A proline in a short loop, set between strands rich in aromatic side chains, marks this site on a bacterial cupin type-2 domain-containing protein. The binder is a nanobody, and both chains are numbered sequentially, without an antibody numbering scheme. Nothing here is measured: every structure and outcome is a computed prediction.

Target sequence: MVNDPRIKIERWGSGSNEPLSEAALVKLLERQGYRCTRYTYPAGTYFPEHSHDVDKVDAVLKGRFKISLYGESVILMAGDYIYIPAKTTHSAEVIGNESVVSIDAVK

Starting nanobody: QVQLVESGGGLVQAGDSLRLSCAASGRTSSLATMAWFRQAPGKEREFVAAIMLKHGGLYYADSVRGRFTISKDNAKNTVNLRMNSLKSEDTAIYYCAARVVPFNPDLEDEDEYDYWGQGTQVTVSS

Co-folded model of the target and the binder:
Amino acid sequence: MVNDPRIKIERWGSGSNEPLSEAALVKLLERQGYRCTRYTYPAGTYFPEHSHDVDKVDAVLKGRFKISLYGESVILMAGDYIYIPAKTTHSAEVIGNESVVSIDAVK
Amino acid sequence: QVQLVESGGGLVQAGDSLRLSCAASGRTSSLATMAWFRQAPGKEREFVAAIMLKHGGLYYADSVRGRFTISKDNAKNTVNLRMNSLKSEDTAIYYCAARVVPFNPDLEDEDEYDYWGQGTQVTVSS
């Protein structure tokens, strides 16, 4: 269970029967005002602690993407996306043996 | 165009540490990834480590994970490779490489890199 109320994670399909797809997820995030870019990260890729000056969303299409922020860690899988507000320190890691396909959304 | 220049190679003893630097010049704002490759005598060139310049993602070959650290210095437009606990098997010419395509997962495929340095020799003696 996530203890920090600032951690906001959403999951594709919680209110819809539309199947997960890159196009559908990008469309959803673009409607919220984000610009989206697709990235693929090989297994073992690690992002040391950092922050951004803009609000961002990390949305996962494939693989297991561990995000750490506010002293906690969460594992995102296909259909999960996390809101990371501007200036929020976080780190990330591709875990398991599969590449992560992620949508990087920024405002 | 982009030019890459490696420095910091040399002769060291097993167990020593060494730091390589790769200075990038030219139209560097278009670069997405910088990486280190190495070629030991009689072997094919192999991937060592990569850094995704925009987001800071780090990726290492299994043979160097835990011993080598790749990092960047944005102020000097350089990428560094700190090599700790060096072994004789690390003896090679080390090449800096860079590419503009940000989303290709084949970080280890040398054919995906657009720019290459001339290399710097690292020799690790027993």

In the binder's CDR2 loop, Met52 rests against target Tyr41 and Thr45, while His55 hydrogen-bonds to target Tyr39 and Asp104 and contacts target Phe47. Binder Leu58 makes a backbone-to-backbone hydrogen bond with target Tyr46, and binder Tyr59 meets the proline, target Pro42. In CDR3, Pro105 lies against target Thr40, and Leu107 against target Pro42.

All mutations are in the binder. Each candidate is built from and compared with the reference, the best design so far.

Problem: Binder Gly57 grazes target Thr45, Tyr46 and Phe47. Does Gly57Pro hurt predicted binding?

Solution: Yes, it hurts predicted binding badly, and the reference stays. No reliable pose emerges. Proline adds bulk and restricts the backbone, and either could disturb the pairing of neighbouring binder Leu58 with the target strand.

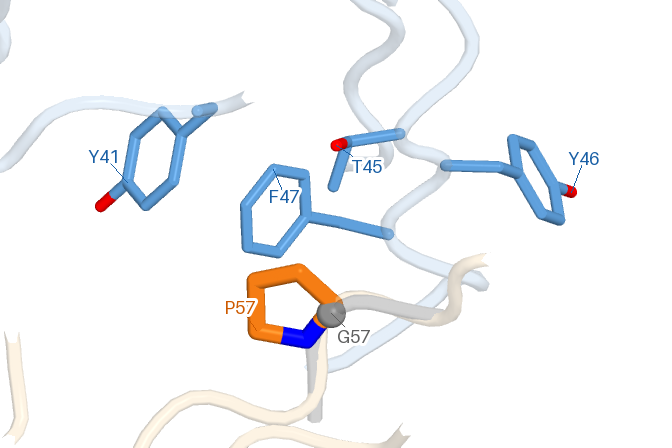
Gly57Pro laid onto the reference pose, with the old residue gray, the new one orange, and target Tyr41, Thr45, Tyr46 and Phe47 blue. Each close-up shows one of several predicted models, with close polar atoms joined by dashes; the text counts only contacts that most of the models share.

Problem: Binder Leu58 contacts target Pro48 besides its backbone bond, and binder Pro105 contacts target Thr40. Would ordering Leu58Val with Pro105Thr give me a better binder?

Solution: Yes, a better binder is predicted, and it becomes the reference. Val58 keeps the backbone bond and leans on target Tyr46 instead, Thr105 still meets target Thr40, and binder Met52 leaves target Thr45. Valine's preference for extended backbones may suit strand pairing, but neither mutation can be credited alone.

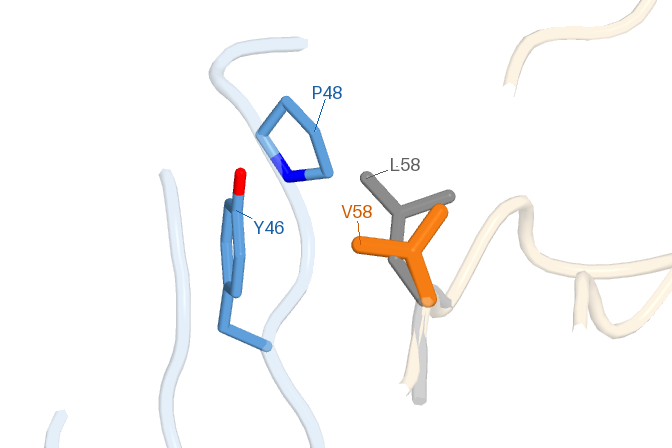
Leu58Val beside target Tyr46 and Pro48.

Problem: Binder Tyr59 now brushes target Ala43, Gly44 and Thr45. Does Tyr59Gln compromise modelled binding?

Solution: Yes, modelled binding is severely compromised, and the mutation is dropped. The candidate cannot be placed with confidence. The ring may matter more than its light contacts suggest.

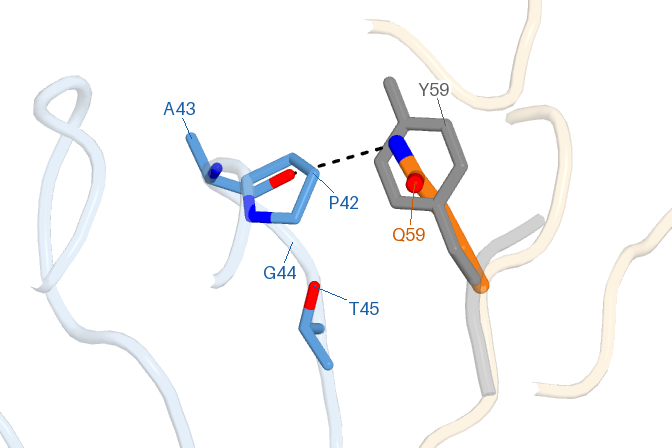
Tyr59Gln with target Pro42, Ala43, Gly44 and Thr45.

Problem: Binder Gly56 lightly touches target Tyr46, Phe47 and Pro48. What is the call on Gly56Glu: keep, cut, or indifferent?

Solution: Cut; predicted binding worsens. The pose is uncertain, but the loop may need glycine's flexibility or tolerate a charge poorly here.

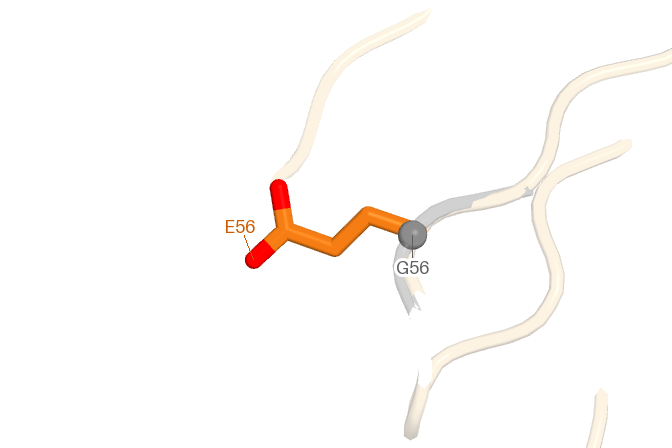
Gly56Glu, with no target residue near enough to draw.

Problem: Binder Gly57 skims target Tyr46 and Phe47. What is the impact of Gly57Lys on computed binding strength?

Solution: Computed binding strength falls sharply, so glycine stays. No dependable pose is found. Lysine lacks proline's backbone ring, so the trouble may be having a side chain at all.

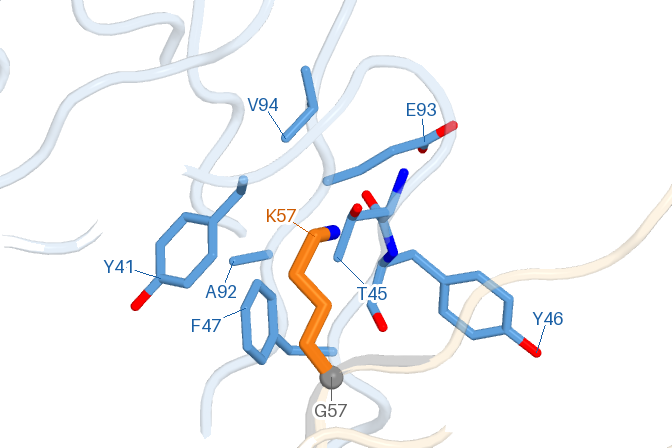
Gly57Lys laid onto the reference pose, among target residues including Tyr41, Tyr46, Phe47 and Glu93.

Problem: Binder Tyr59 brushes target Ala43 through Thr45, and binder Phe103 just reaches target Tyr39. Does Tyr59Phe with Phe103Leu hurt predicted binding?

Solution: Yes, the pair hurts predicted binding, and neither is kept. Phe59 settles on target Gly44, while Leu103 makes no lasting target contact. The lost hydroxyl, the lost ring at 103, or both could be responsible.

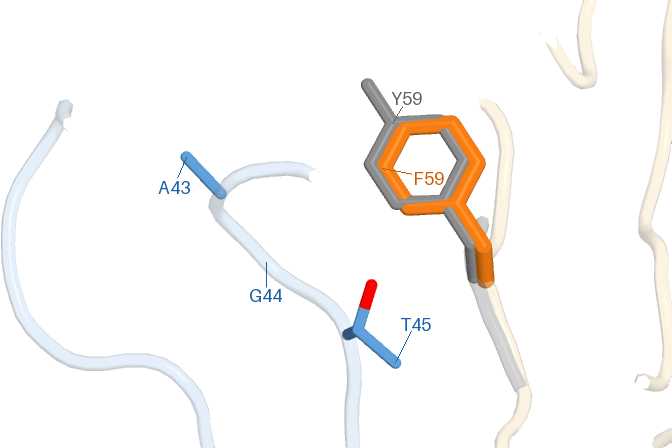
Tyr59Phe beside target Ala43, Gly44 and Thr45.

Problem: Binder Gly57 grazes target Tyr46 and Phe47, and binder Tyr59 grazes target Ala43 through Thr45. Would ordering Gly57Val with Tyr59Phe give me a better binder?

Solution: No, a far worse binder is predicted, and the reference stands. There is no trustworthy pose. The earlier glycine replacements make Val57 the likelier cause, though this pair does not isolate it.

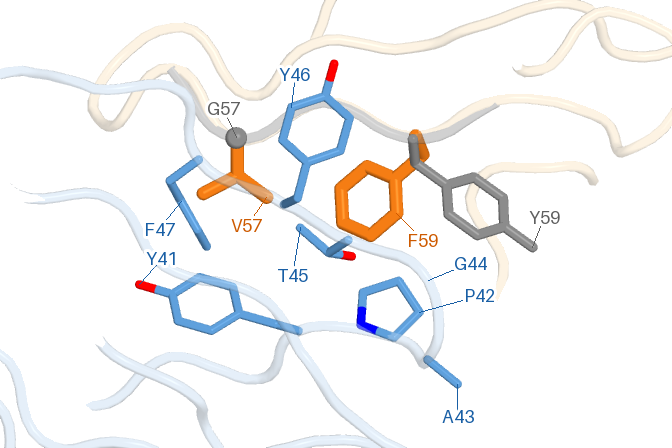
Gly57Val and Tyr59Phe laid onto the reference pose, with target Tyr41 through Phe47.

Problem: Binder Leu107 rests on target Pro42. Does Leu107Phe compromise modelled binding?

Solution: Yes, modelled binding is compromised, and the candidate is set aside. Phe107 also rests on target Pro42, so the contacts do not explain the loss. A larger, flat side chain may fit less comfortably.

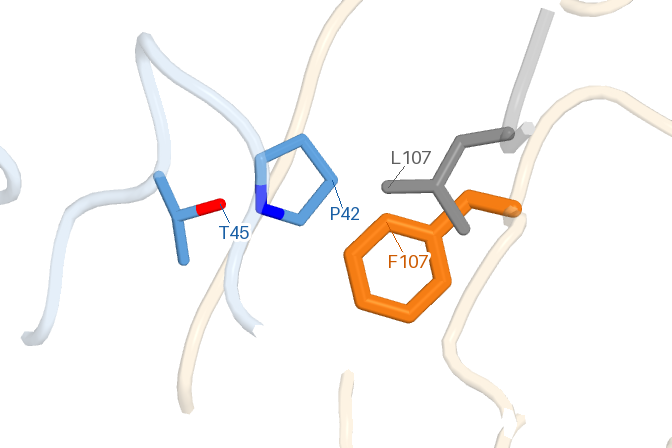
Leu107Phe near target Pro42 and Thr45.

Problem: Binder His55 hydrogen-bonds to target Tyr39 and lies against target Tyr39 and Phe47. Is His55Gln a keep, a cut, or indifferent?

Solution: Keep; predicted binding improves, making this the reference. Gln55 contacts target Tyr39 and Tyr41, without the hydrogen bond in this model. A flexible, neutral amide may fit among these aromatic residues more easily than another ring.

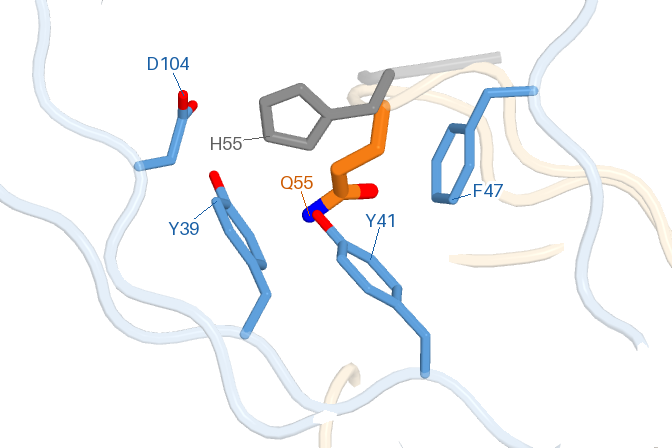
His55Gln with target Tyr39, Tyr41, Phe47 and Asp104.

Problem: Binder Tyr59 still skims target Ala43, Gly44 and Thr45. How does Tyr59Met affect computed binding strength?

Solution: Computed binding strength decreases, so tyrosine stays. Met59 faintly touches target Ala43 and Gly44, and binder Val58 gains contact with target Pro48. Hydrophobic character alone seems unable to replace tyrosine.

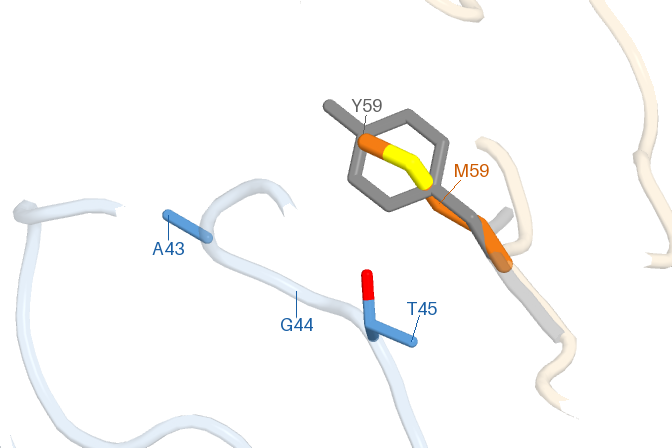
Tyr59Met beside target Ala43, Gly44 and Thr45.

Problem: Binder Gly57 lies just within reach of target Thr45, Tyr46 and Phe47. Does Gly57Phe hurt predicted binding?

Solution: Yes, predicted binding suffers greatly, and the mutation is discarded. No convincing pose results. Aromatic neighbours might seem to invite stacking, but there is probably no room for a ring.

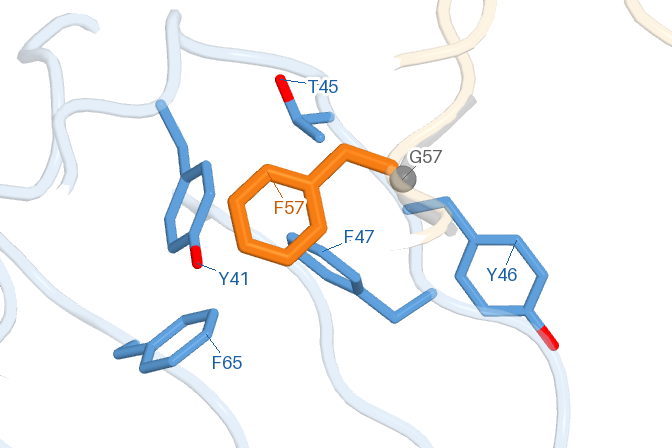
Gly57Phe laid onto the reference pose, with target Tyr41, Thr45, Tyr46, Phe47 and Phe65.

Problem: Binder Tyr59 has glancing contact with target Ala43, Gly44 and Thr45. Would ordering Tyr59His give me a better binder than I have now?

Solution: No, a worse binder is expected, and the reference holds. His59 brushes the same residues, so the contacts offer no explanation. Its smaller, more polar ring may only partly reproduce tyrosine's fit.

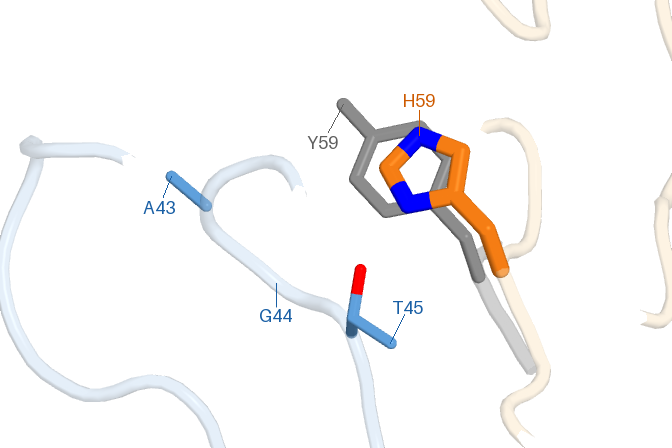
Tyr59His beside target Ala43, Gly44 and Thr45.

Problem: Binder Thr105 now lightly touches target Thr40, Pro42 and Ser99. Does Thr105Ile compromise modelled binding?

Solution: Yes, modelled binding is compromised, so threonine is retained. Ile105 has no persistent contact with the target. Both residues are beta-branched, which suggests that threonine's smaller size or hydroxyl suits this partly polar patch.

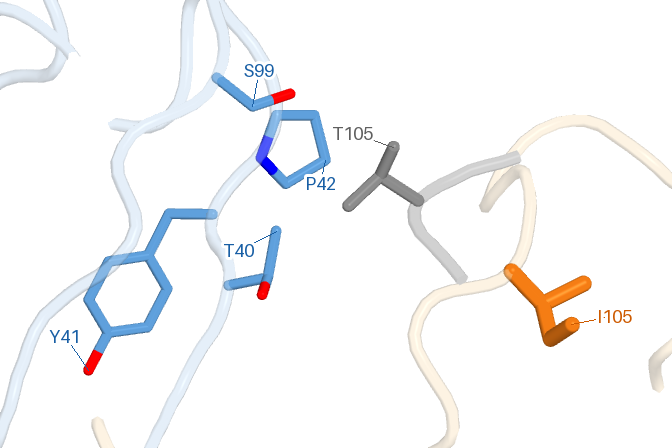
Thr105Ile with target Thr40, Tyr41, Pro42 and Ser99.

Problem: Binder Leu107 sits against target Pro42. What is the call on Leu107Ile: keep, cut, or indifferent?

Solution: Keep; predicted binding improves, and this becomes the reference. Ile107 stays on target Pro42, which binder Phe103 now also covers. Binder Met52 gains target Phe47, while binder Gln55 loses its packing against target Tyr39. Moving the branch point may let neighbouring residues seat better.

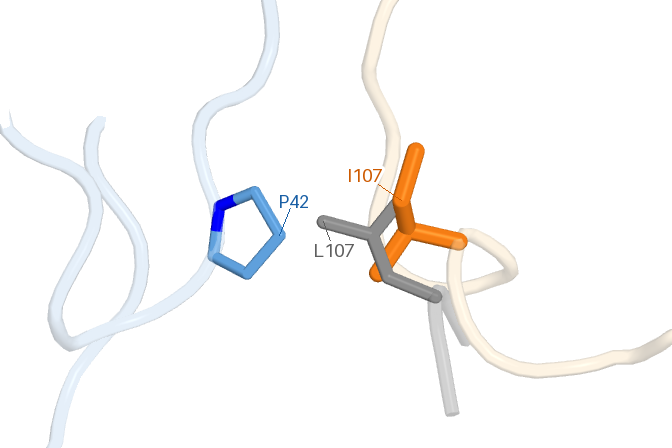
Leu107Ile against target Pro42.

Problem: Binder Phe103 now lies against target Pro42 and Thr45. What is the impact of Phe103Leu alone on computed binding strength?

Solution: Computed binding strength decreases, and phenylalanine stays. Leu103 holds no stable target contact. Binder Met52 shifts from target Tyr39 and Phe47 to target Thr45, and binder Gln55 trades a hydrogen bond to target Tyr39, present in this reference, for packing. Aromatic faces stack well on proline, an interaction leucine probably cannot match.

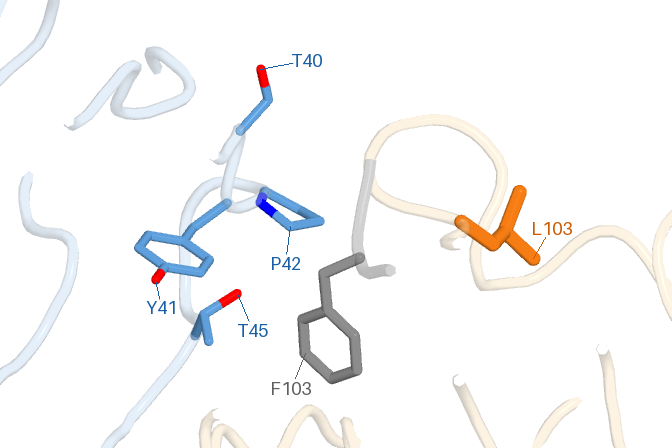
Phe103Leu with target Thr40, Tyr41, Pro42 and Thr45.

Problem: Binder Gly57 brushes target Tyr46 and Phe47. Does Gly57Tyr hurt predicted binding?

Solution: Yes, it hurts predicted binding severely and is not kept. Again the pose is unresolved. Rigid, charged and aromatic replacements all fare alike, suggesting a need for glycine's tiny size or backbone freedom.

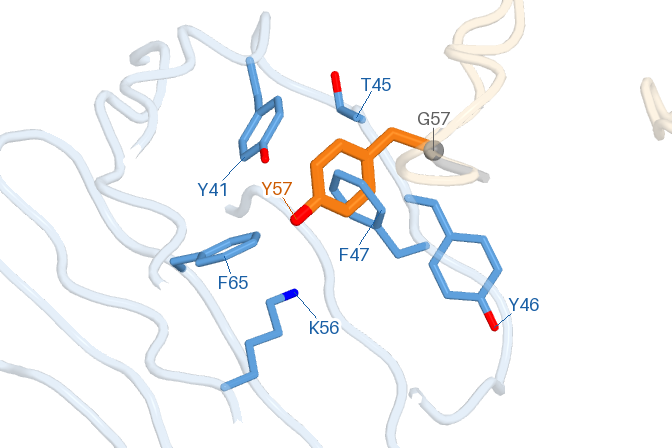
Gly57Tyr laid onto the reference pose, among target residues including Tyr41, Thr45, Tyr46 and Phe47.

Problem: Binder Thr33, in CDR1, has no consistent contact with the target. Would ordering Thr33Ile give me a better binder?

Solution: No, a far worse binder is predicted, and the reference is unchanged. Ile33 does not engage the target either. Binder Met52 moves from target Tyr39 and Phe47 to target Thr45, binder Pro102 loses target Tyr39, and binder Gln55 gains packing against target Tyr39 and Tyr41. The effect is probably indirect, with threonine supporting the loops that make contact.

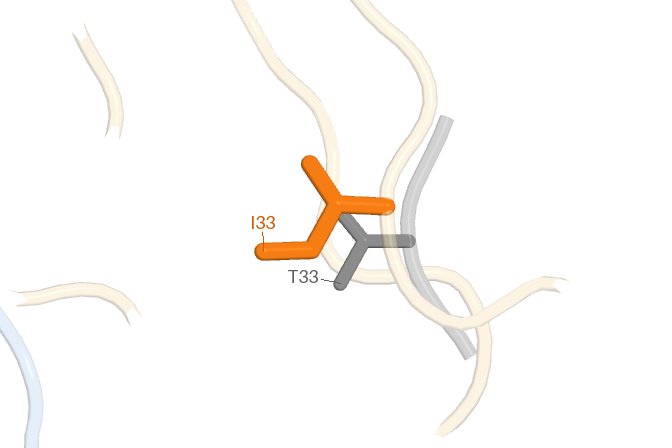
Thr33Ile, with no target residue near enough to draw.

The best design overall carries Leu58Val, Pro105Thr, His55Gln and Leu107Ile. It is predicted to bind far better than the start, and its interface is modelled with confidence.

Final sequence: QVQLVESGGGLVQAGDSLRLSCAASGRTSSLATMAWFRQAPGKEREFVAAIMLKQGGVYYADSVRGRFTISKDNAKNTVNLRMNSLKSEDTAIYYCAARVVPFNTDIEDEDEYDYWGQGTQVTVSS

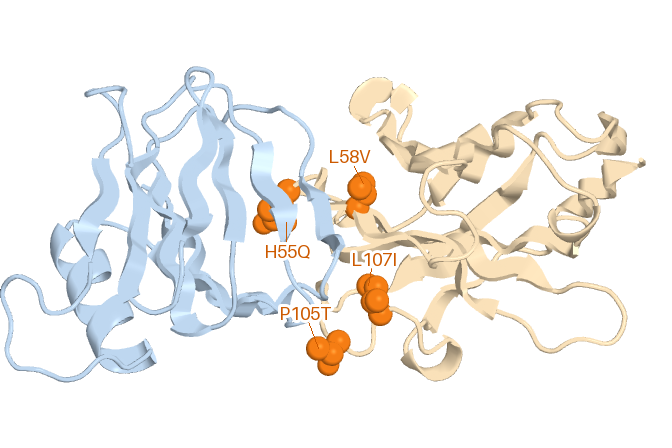
The final complex, with the target pale blue, the binder pale orange, and side chains that differ from the start as orange spheres.

The predictions favor a binder that pairs with the target's backbone at Tyr46 while covering its aromatic patch and proline. In CDR2, Val58 supplies that pairing, flexible, hydrophobic Met52 spans target Tyr39, Tyr41 and Phe47, and neutral, polar Gln55 hydrogen-bonds to target Tyr39. Around target Pro42, they favor the binder's aromatic Tyr59 and Phe103 and its branched, aliphatic Ile107. Binder Pro102 and Asn104 extend the contact to target Tyr39 and Thr40, respectively. Threonine is preferred to isoleucine at binder position 105, although its advantage over proline cannot be separated from Leu58Val.

The binder mutations to avoid, by these predictions, are replacing Gly57, putting glutamate at 56, exchanging Tyr59, removing the ring at 103, adding one at 107, and putting isoleucine at 33. Several of these positions hardly meet the target, so sparse contact does not mean a residue is free to change.